The target is a bacterial DUF2384 domain-containing protein.

Target sequence: MTSQAEKAAVLESYAAPADLPLTETGRVAALLGIEGEALSDVQLADRVGRGLPPEAASVLVDVLGRKNVVGPVIPEATLRRARNAGKPLSREMSERLYELVRVIDVLSRAYHGEREGIEAFLTNRHPLLENRTPLEVACSGAAGARAVLKLIRRAQAGIPV

Starting minibinder sequence: MDDSDSSFVKFLLKKLEKFRQDGSPEEEDPLRFALRINFPARLSPESRALYEEALRAIREARR

Folding the sequences together gives this model.
Amino acid sequence: MTSQAEKAAVLESYAAPADLPLTETGRVAALLGIEGEALSDVQLADRVGRGLPPEAASVLVDVLGRKNVVGPVIPEATLRRARNAGKPLSREMSERLYELVRVIDVLSRAYHGEREGIEAFLTNRHPLLENRTPLEVACSGAAGARAVLKLIRRAQAGIPV
Amino acid sequence: MDDSDSSFVKFLLKKLEKFRQDGSPEEEDPLRFALRINFPARLSPESRALYEEALRAIREARR
Repeated sequence: MTSQAEKAAVLESYAAPADLPLTETGRVAALLGIEGEALSDVQLADRVGRGLPPEAASVLVDVLGRKNVVGPVIPEATLRRARNAGKPLSREMSERLYELVRVIDVLSRAYHGEREGIEAFLTNRHPLLENRTPLEVACSGAAGARAVLKLIRRAQAGIPV
Repeated sequence: MDDSDSSFVKFLLKKLEKFRQDGSPEEEDPLRFALRINFPARLSPESRALYEEALRAIREARR
């Protein structure tokens, strides 16, 4: 049973870090809705490579809103078809979701799960990303996601306000 | 106002209000991070004014 309140609850753990899985792999798996067992890094990579269920996009919709996900990240027809058929998403789409969720994990930790801050960062054009949005850059591939993560880490280590 | 700008303004208003009521690290950390990672030159005049107000509030609380 997945309600809108339960989807919003995914980020509540980030307000209380003691409740978060200790590893990035554990946190990312939770955000992707991969249940039931502790996964190794390789096992998670294999799950992503075989294809994630369409429900893996639900956390992104919950955090960013439908308009920022359905279309810009995953085509509506692709999402609908996978849900109706009960089939996994393609490898390419699954890897895109995985990379975005890695960014969401770091942002959620920095923002203590505050959705408005996470959304604002991901959807604003950023001068250090050549005036593209972090969402757009992270969706371009693993290197783009790495660039966004580097920006976040620099901000966490930056000069105090 | 841009949709992205609106989300940033909503976040700042919420956190600044709570930070003034409770200046705990839990309330300060996300506010400071938001101010570091966003660029005021891209904000509307209203959002930029709020950005500057938030900076002042943090500096005053540290004294």

All structures and binding effects described here are predicted by computation, not measured in a laboratory.

## Candidate 1: K15->P

Predicted affinity after K15->P stands below that of the parent, the best design so far, which here is the starting sequence. Neither has a reliable placement on the target, so contacts cannot explain the drop. Proline lacks the amide hydrogen used in helical hydrogen bonds and may disrupt the binder's helix 1.

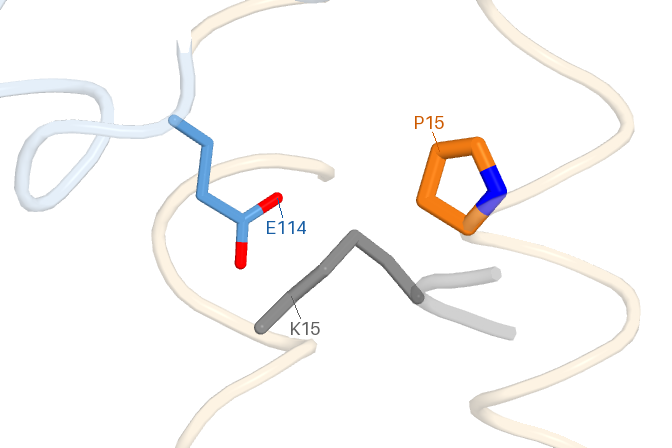
K15->P is shown near target E114, with the old side chain in gray, the new one in orange and the target in blue. Dashes in these pictures mark polar contacts in a single prediction; some don't hold up in repeat predictions, and the text doesn't count them.

## Candidate 2: F11->H

Against the parent, the F11->H variant loses on predicted affinity. A hydrophobic ring in helix 1 becomes smaller and more polar. Lost nonpolar surface is a possible cause, but there is no dependable complex in which to check it.

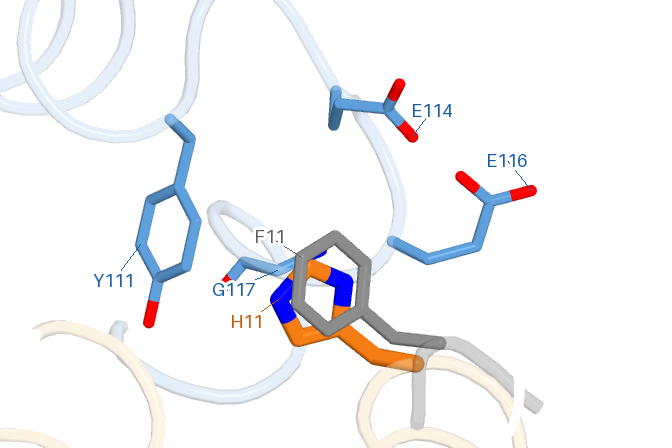
F11->H is shown with target Y111, E114, E116 and G117.

## Candidate 3: S7->N/R36->E

S7->N/R36->E leaves the binder's modelled hold on the target about as it was. Helix 1 exchanges one polar residue for another, and a charge in helix 2 is reversed. With the binding mode still undefined, the tie says little about either position, and the parent stays.

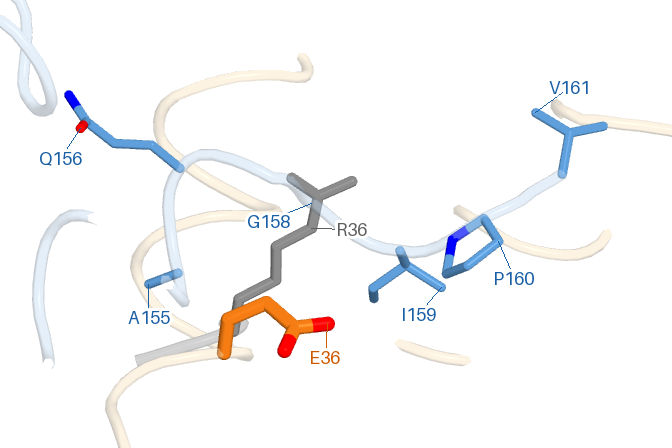
R36->E is shown with target A155, Q156 and G158 through V161.

## Candidate 4: I37->S/L55->N

The model says I37->S/L55->N neither strengthens nor weakens binding appreciably. Hydrophobic residues in helices 2 and 3 become polar, but there may be little organized interface to lose. Neither mutation is kept.

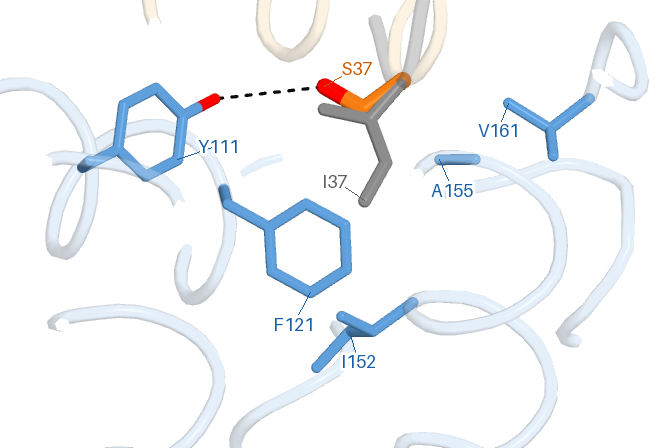
I37->S is shown with target Y111, F121, I152, A155 and V161.

## Candidate 5: L35->F/R62->L

Once L35->F/R62->L is in the sequence, affinity is expected to be lower. Helix 2 gains an aromatic ring and helix 3 loses a positive charge. The added hydrophobicity brings no settled binding mode, and the two effects cannot be separated.

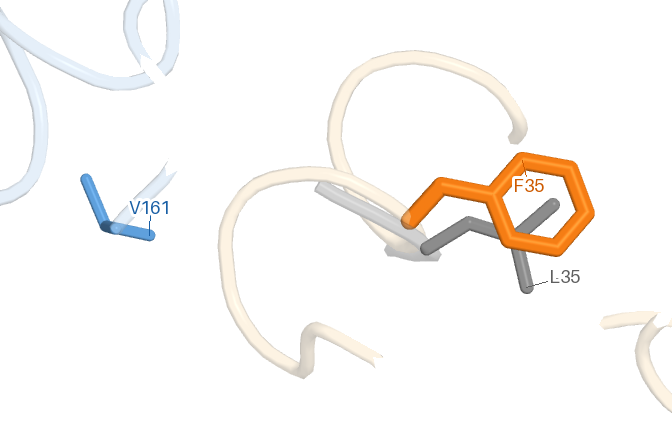
L35->F is shown with target V161.

## Candidate 6: R32->K/A34->G/R36->Q

Relative to the parent, R32->K/A34->G/R36->Q makes a poorer predicted binder. All three mutations lie in helix 2, which the flexible glycine could destabilize. This is only an inference, since the binder's placement remains uncertain.

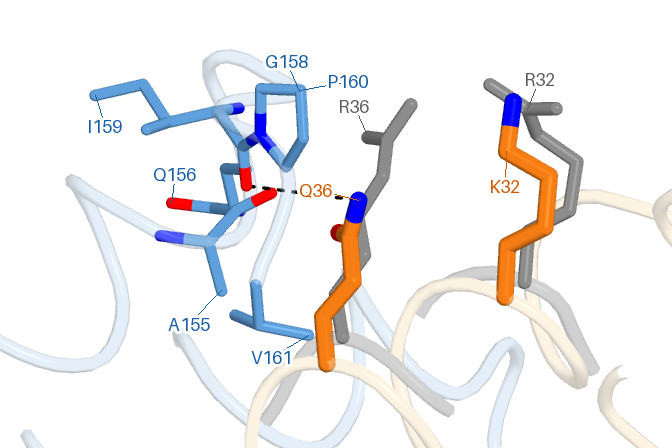
R36->Q and R32->K are shown with target A155, Q156 and G158 through V161.

## Candidate 7: S7->R/L35->Y

Computed affinity after S7->R/L35->Y falls below the parent's. Both side chains grow, in helices 1 and 2, with no trustworthy contacts to interpret. An aromatic residue at binder position 35 has now accompanied two losses, though never as the sole mutation.

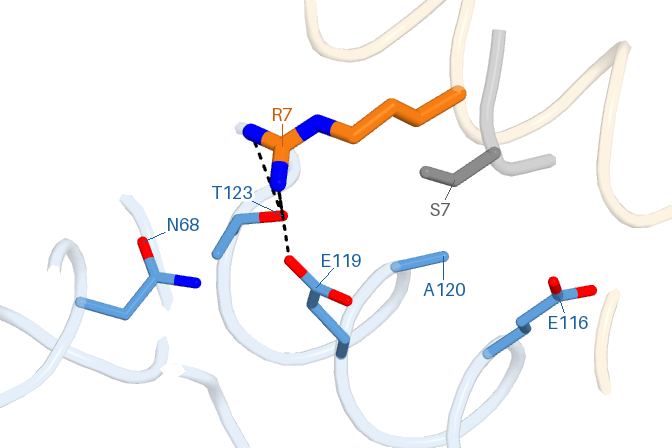
S7->R is shown with target N68, E116, E119, A120 and T123.

## Candidate 8: D3->Q/F11->I/F33->Y

Against the parent, D3->Q/F11->I/F33->Y loses on modelled affinity. Helix 1 gives up a negative charge and a ring, while a ring in helix 2 gains a hydroxyl. The complex is too uncertain to assign a cause, and the starting sequence remains the parent.

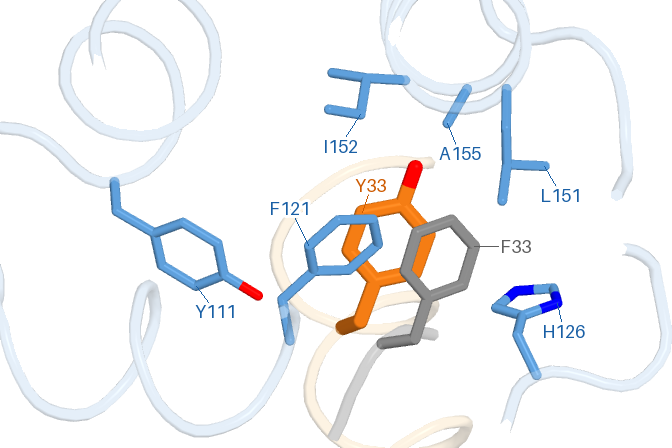
F33->Y is shown with target Y111, F121, H126, L151, I152 and A155, with the old binder laid onto the new pose.

## Candidate 9: S4->N/K15->L

S4->N/K15->L tightens the binder's predicted hold, and this candidate becomes the parent. A defined complex now emerges. In helix 1, N4 rests against target N124 and hydrogen-bonds to it through the binder's backbone, while L15 only grazes target Y111.

Asparagine may suit this polar target loop, and leucine may steady helix 1 or be a better neighbor for an aromatic ring than lysine is. The credit belongs to the pair, since neither is tested alone.

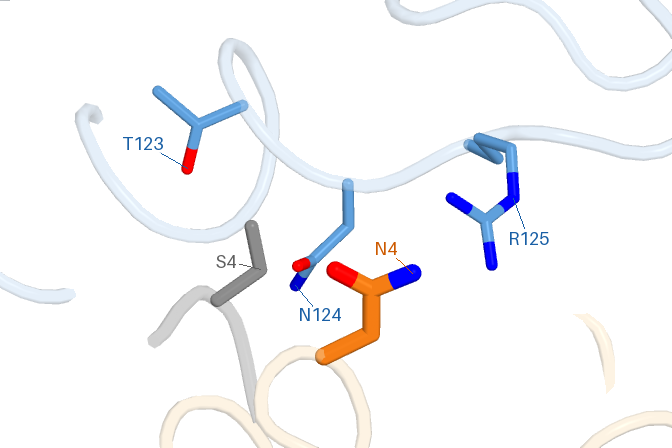
S4->N is shown with target T123, N124 and R125.

## Candidate 10: F11->L/R36->F

The model says F11->L/R36->F leaves the strength of the interface about the same, so the parent stays. In helix 1, F11 lies against target Y111, E114, E116 and G117, whereas the smaller leucine reaches only Y111 and G117.

In helix 2, R36 contacts target A155 and G158 and hydrogen-bonds to the backbone of A155. Phenylalanine loses that bond but keeps the packing, extends it to target P160 and makes a main-chain hydrogen bond with target V161. Elsewhere, binder I37 loses its backbone bond to target H126 while gaining contact with V161. The gains and losses plausibly cancel.

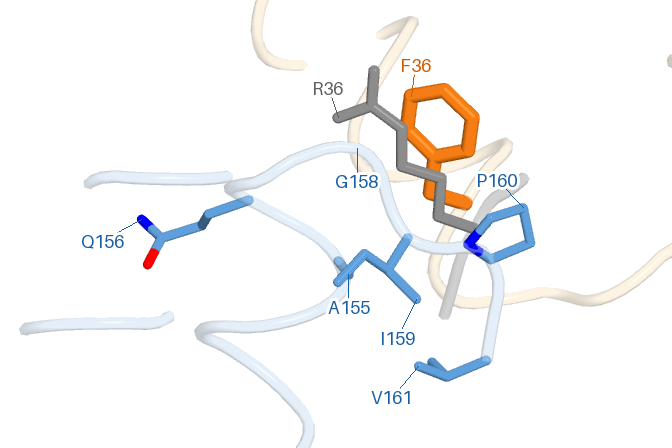
R36->F is shown with target A155, Q156 and G158 through V161.

## Candidate 11: R36->D

With R36->D in the sequence, affinity is predicted to be lower, and the binder no longer docks reliably. Aspartate is short, a poor helix former and unable to donate arginine's hydrogen bond. It probably cannot cover target A155 and G158, and its charge may sit badly near backbone carbonyls.

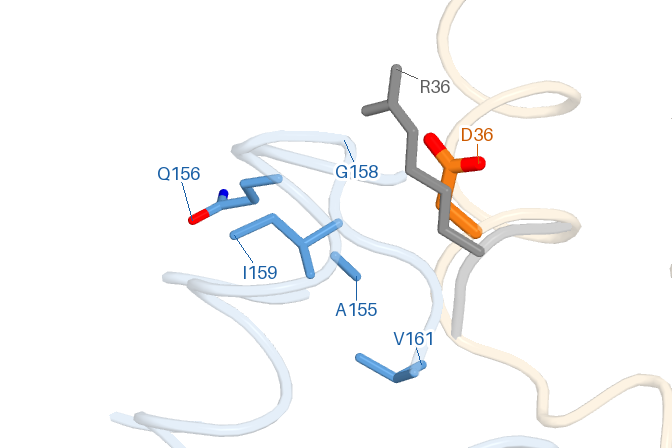
R36->D is shown with target A155, Q156, G158, I159 and V161.

## Candidate 12: A34->Q/R36->E/R42->E

Relative to the parent, A34->Q/R36->E/R42->E makes a far poorer predicted binder, with no clear binding mode. In the parent's helix 2, A34 sits against target Y111, where glutamine may be too large. Glutamate at binder position 36 cannot donate the bond to target A155.

R42, in the binder's loop, touches target P127 and lies near the like-charged target R125. Reversing its charge looks helpful, but any benefit is outweighed in this combination.

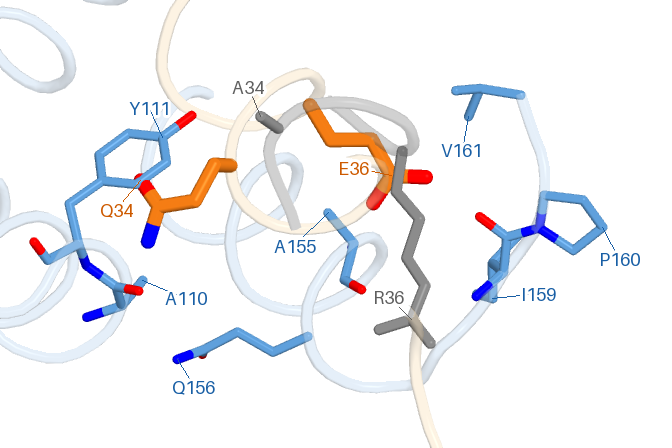
R36->E and A34->Q are laid onto the parent's pose, with target residues including Y111, A155 and V161.

## Candidate 13: F11->Q/I37->Y/R42->I

Predicted affinity after F11->Q/I37->Y/R42->I stands far below the parent's, and the placement becomes uncertain. Glutamine removes the helix 1 ring that covers target Y111 and G117. In helix 2, I37 fits against target F121 and A155, where tyrosine may be too bulky. The loop also loses the arginine that touches target P127. Any of these could contribute.

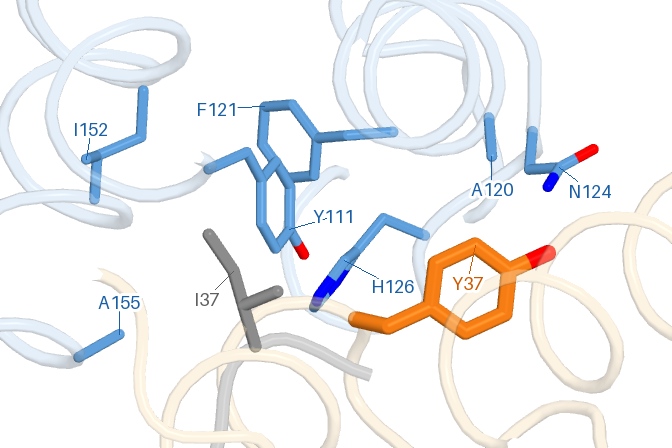
I37->Y is laid onto the parent's pose, with target residues including F121, H126 and A155.

## Candidate 14: R36->K

Against the parent, R36->K loses on computed affinity and gives no dependable complex. Positive charge alone thus seems insufficient here. Arginine's flat guanidinium group may lie against target A155 and G158, and bond to the backbone, in a way that lysine's amine cannot.

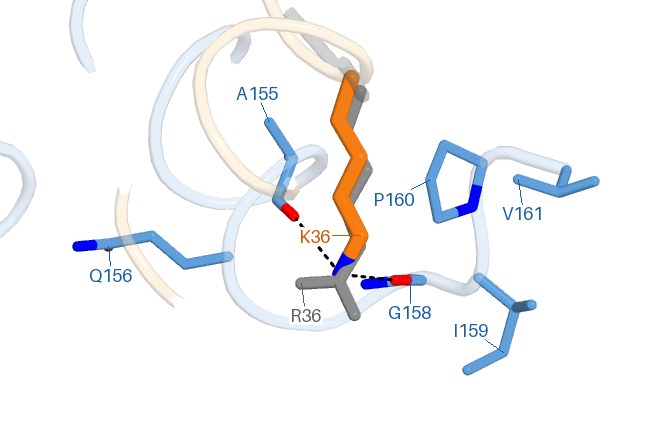
R36->K is shown with target A155, Q156 and G158 through V161.

## Candidate 15: P30->K

P30->K leaves the modelled hold on the target tighter and is carried forward. In helix 2, proline contacts target Y111 and H112. Lysine preserves both contacts and adds a salt bridge to target E114, a likely source of the gain. Binder I37 also picks up target V161, although binder E27 now sits near the like charge of E114.

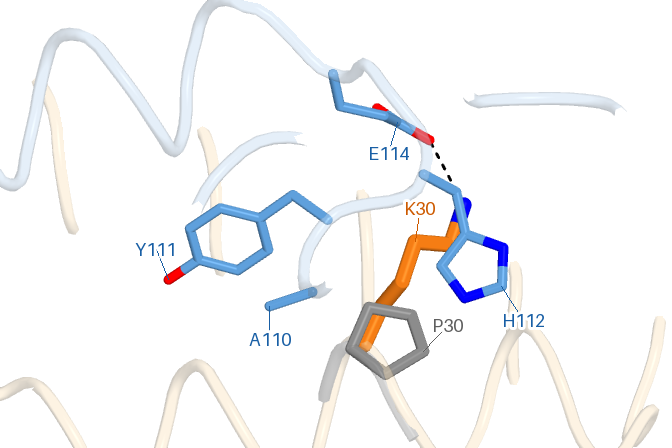
P30->K is shown with target A110, Y111, H112 and E114.

## Candidate 16: D5->E/S7->K

The model says D5->E/S7->K strengthens the interface, and both helix 1 mutations join the parent. Position 7 trades serine's hydrogen bond to target N124 for a salt bridge to target E119, despite approaching the positive target K67. E5 just brushes N124, where D5 has no lasting contact, and binder N4 gains a hydrogen bond to the backbone of target T123. The salt bridge is a plausible cause, but it is not isolated.

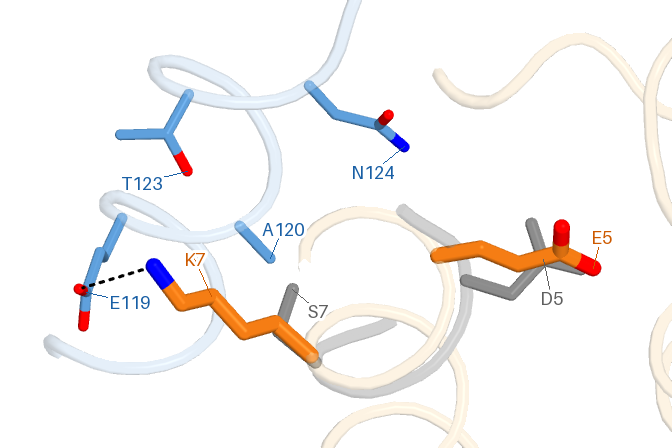
S7->K and D5->E are shown with target E119, A120, T123 and N124.

## Candidate 17: F39->A/P40->N/L43->F

Once F39->A/P40->N/L43->F is in the sequence, predicted affinity is higher, making this the new parent. All three lie in the loop after helix 2. F39 contacts target V161, whereas A39 contacts target P160. P40 has no persistent partner, but N40 rests against V161 and hydrogen-bonds to its backbone through both main chain and side chain.

Replacing proline supplies a backbone amide hydrogen, and removing the neighboring ring may make room for the target's terminus. Position 43 makes no lasting target contact with either residue. Farther away, the backbones of binder N4 and E5 bond to target N124. The individual contributions remain unresolved.

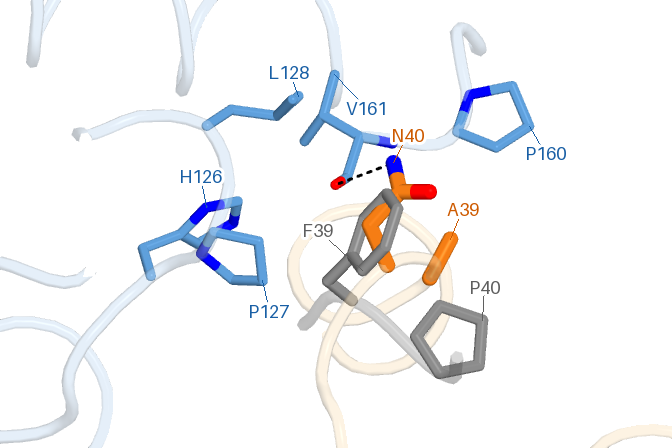
F39->A and P40->N are shown with target H126, P127, L128, P160 and V161.

## Candidate 18: R36->L

Relative to the parent, R36->L makes a roughly equivalent predicted binder and is not adopted. Leucine loses the hydrogen bond to target A155 but keeps the packing against A155 and G158 and the main-chain bond with V161. It also reaches target P160. As with phenylalanine, extra nonpolar contact appears to offset the lost bond.

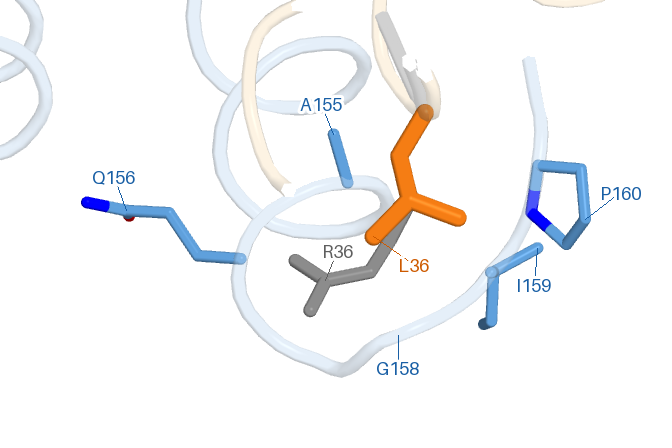
R36->L is shown with target A155, Q156, G158, I159 and P160.

## Candidate 19: R20->L

Predicted affinity after R20->L stands about level with the parent's. Neither residue at this helix 1 position consistently touches the target, which fits the neutral result. The parent is retained.

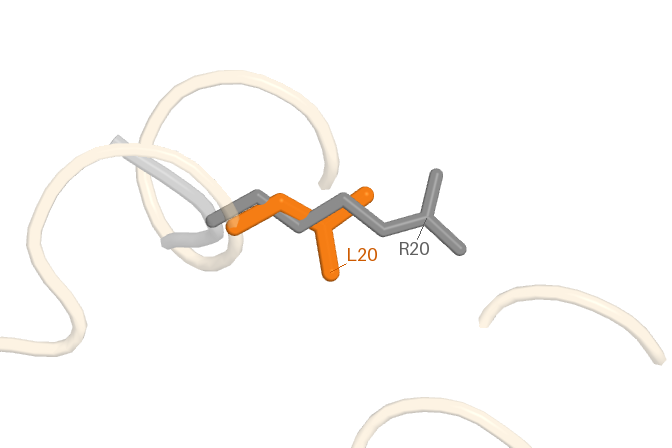
R20->L is shown with no target residue close enough to draw.

## What the target asks of a binder

The best design overall is candidate 17, predicted to bind far better than the starting sequence. It carries S4->N/D5->E/S7->K/K15->L/P30->K/F39->A/P40->N/L43->F.

Final sequence: MDDNESKFVKFLLKLLEKFRQDGSPEEEDKLRFALRINANARFSPESRALYEEALRAIREARR

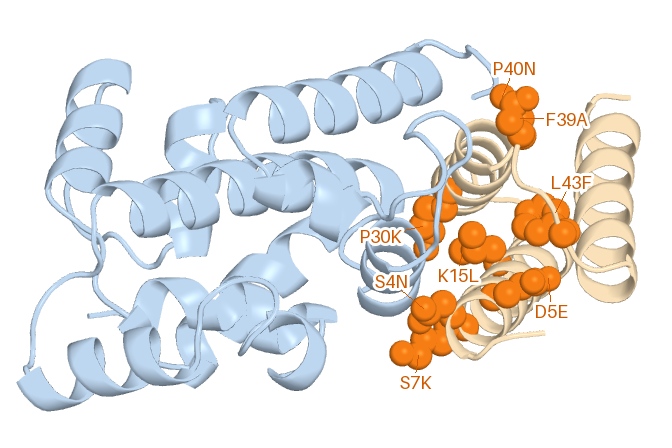
The final complex is shown with the target in pale blue, the binder in pale orange and the side chains that differ from the start as orange spheres.

The predictions favor a hydrophobic center. Binder F11, F33 and the small A34 gather around target Y111. F33 also reaches target L107, I152 and A155, while binder I37 meets target F121, L151, A155 and V161. Support for these residues comes mainly from modelled contacts, since few are changed alone.

Around that center, the predictions favor lysines facing the target's glutamates: binder K7 pairs with E119, K14 with E114 and E116, and K30 with E114. They also favor asparagines at binder positions 4 and 40, which bond to the target backbone at T123 and V161. Binder position 36 appears to need a side chain that lies well against target A155 and G158. Arginine and leucine both serve, as does phenylalanine in the one combination tested.

The predictions argue against aspartate or lysine at binder position 36 and, from the poorly placed starting design, against proline at 15 and histidine at 11. More tentatively, because the mutations come in groups, they discourage glutamine at 11, glycine or glutamine at 34, and tyrosine at 37.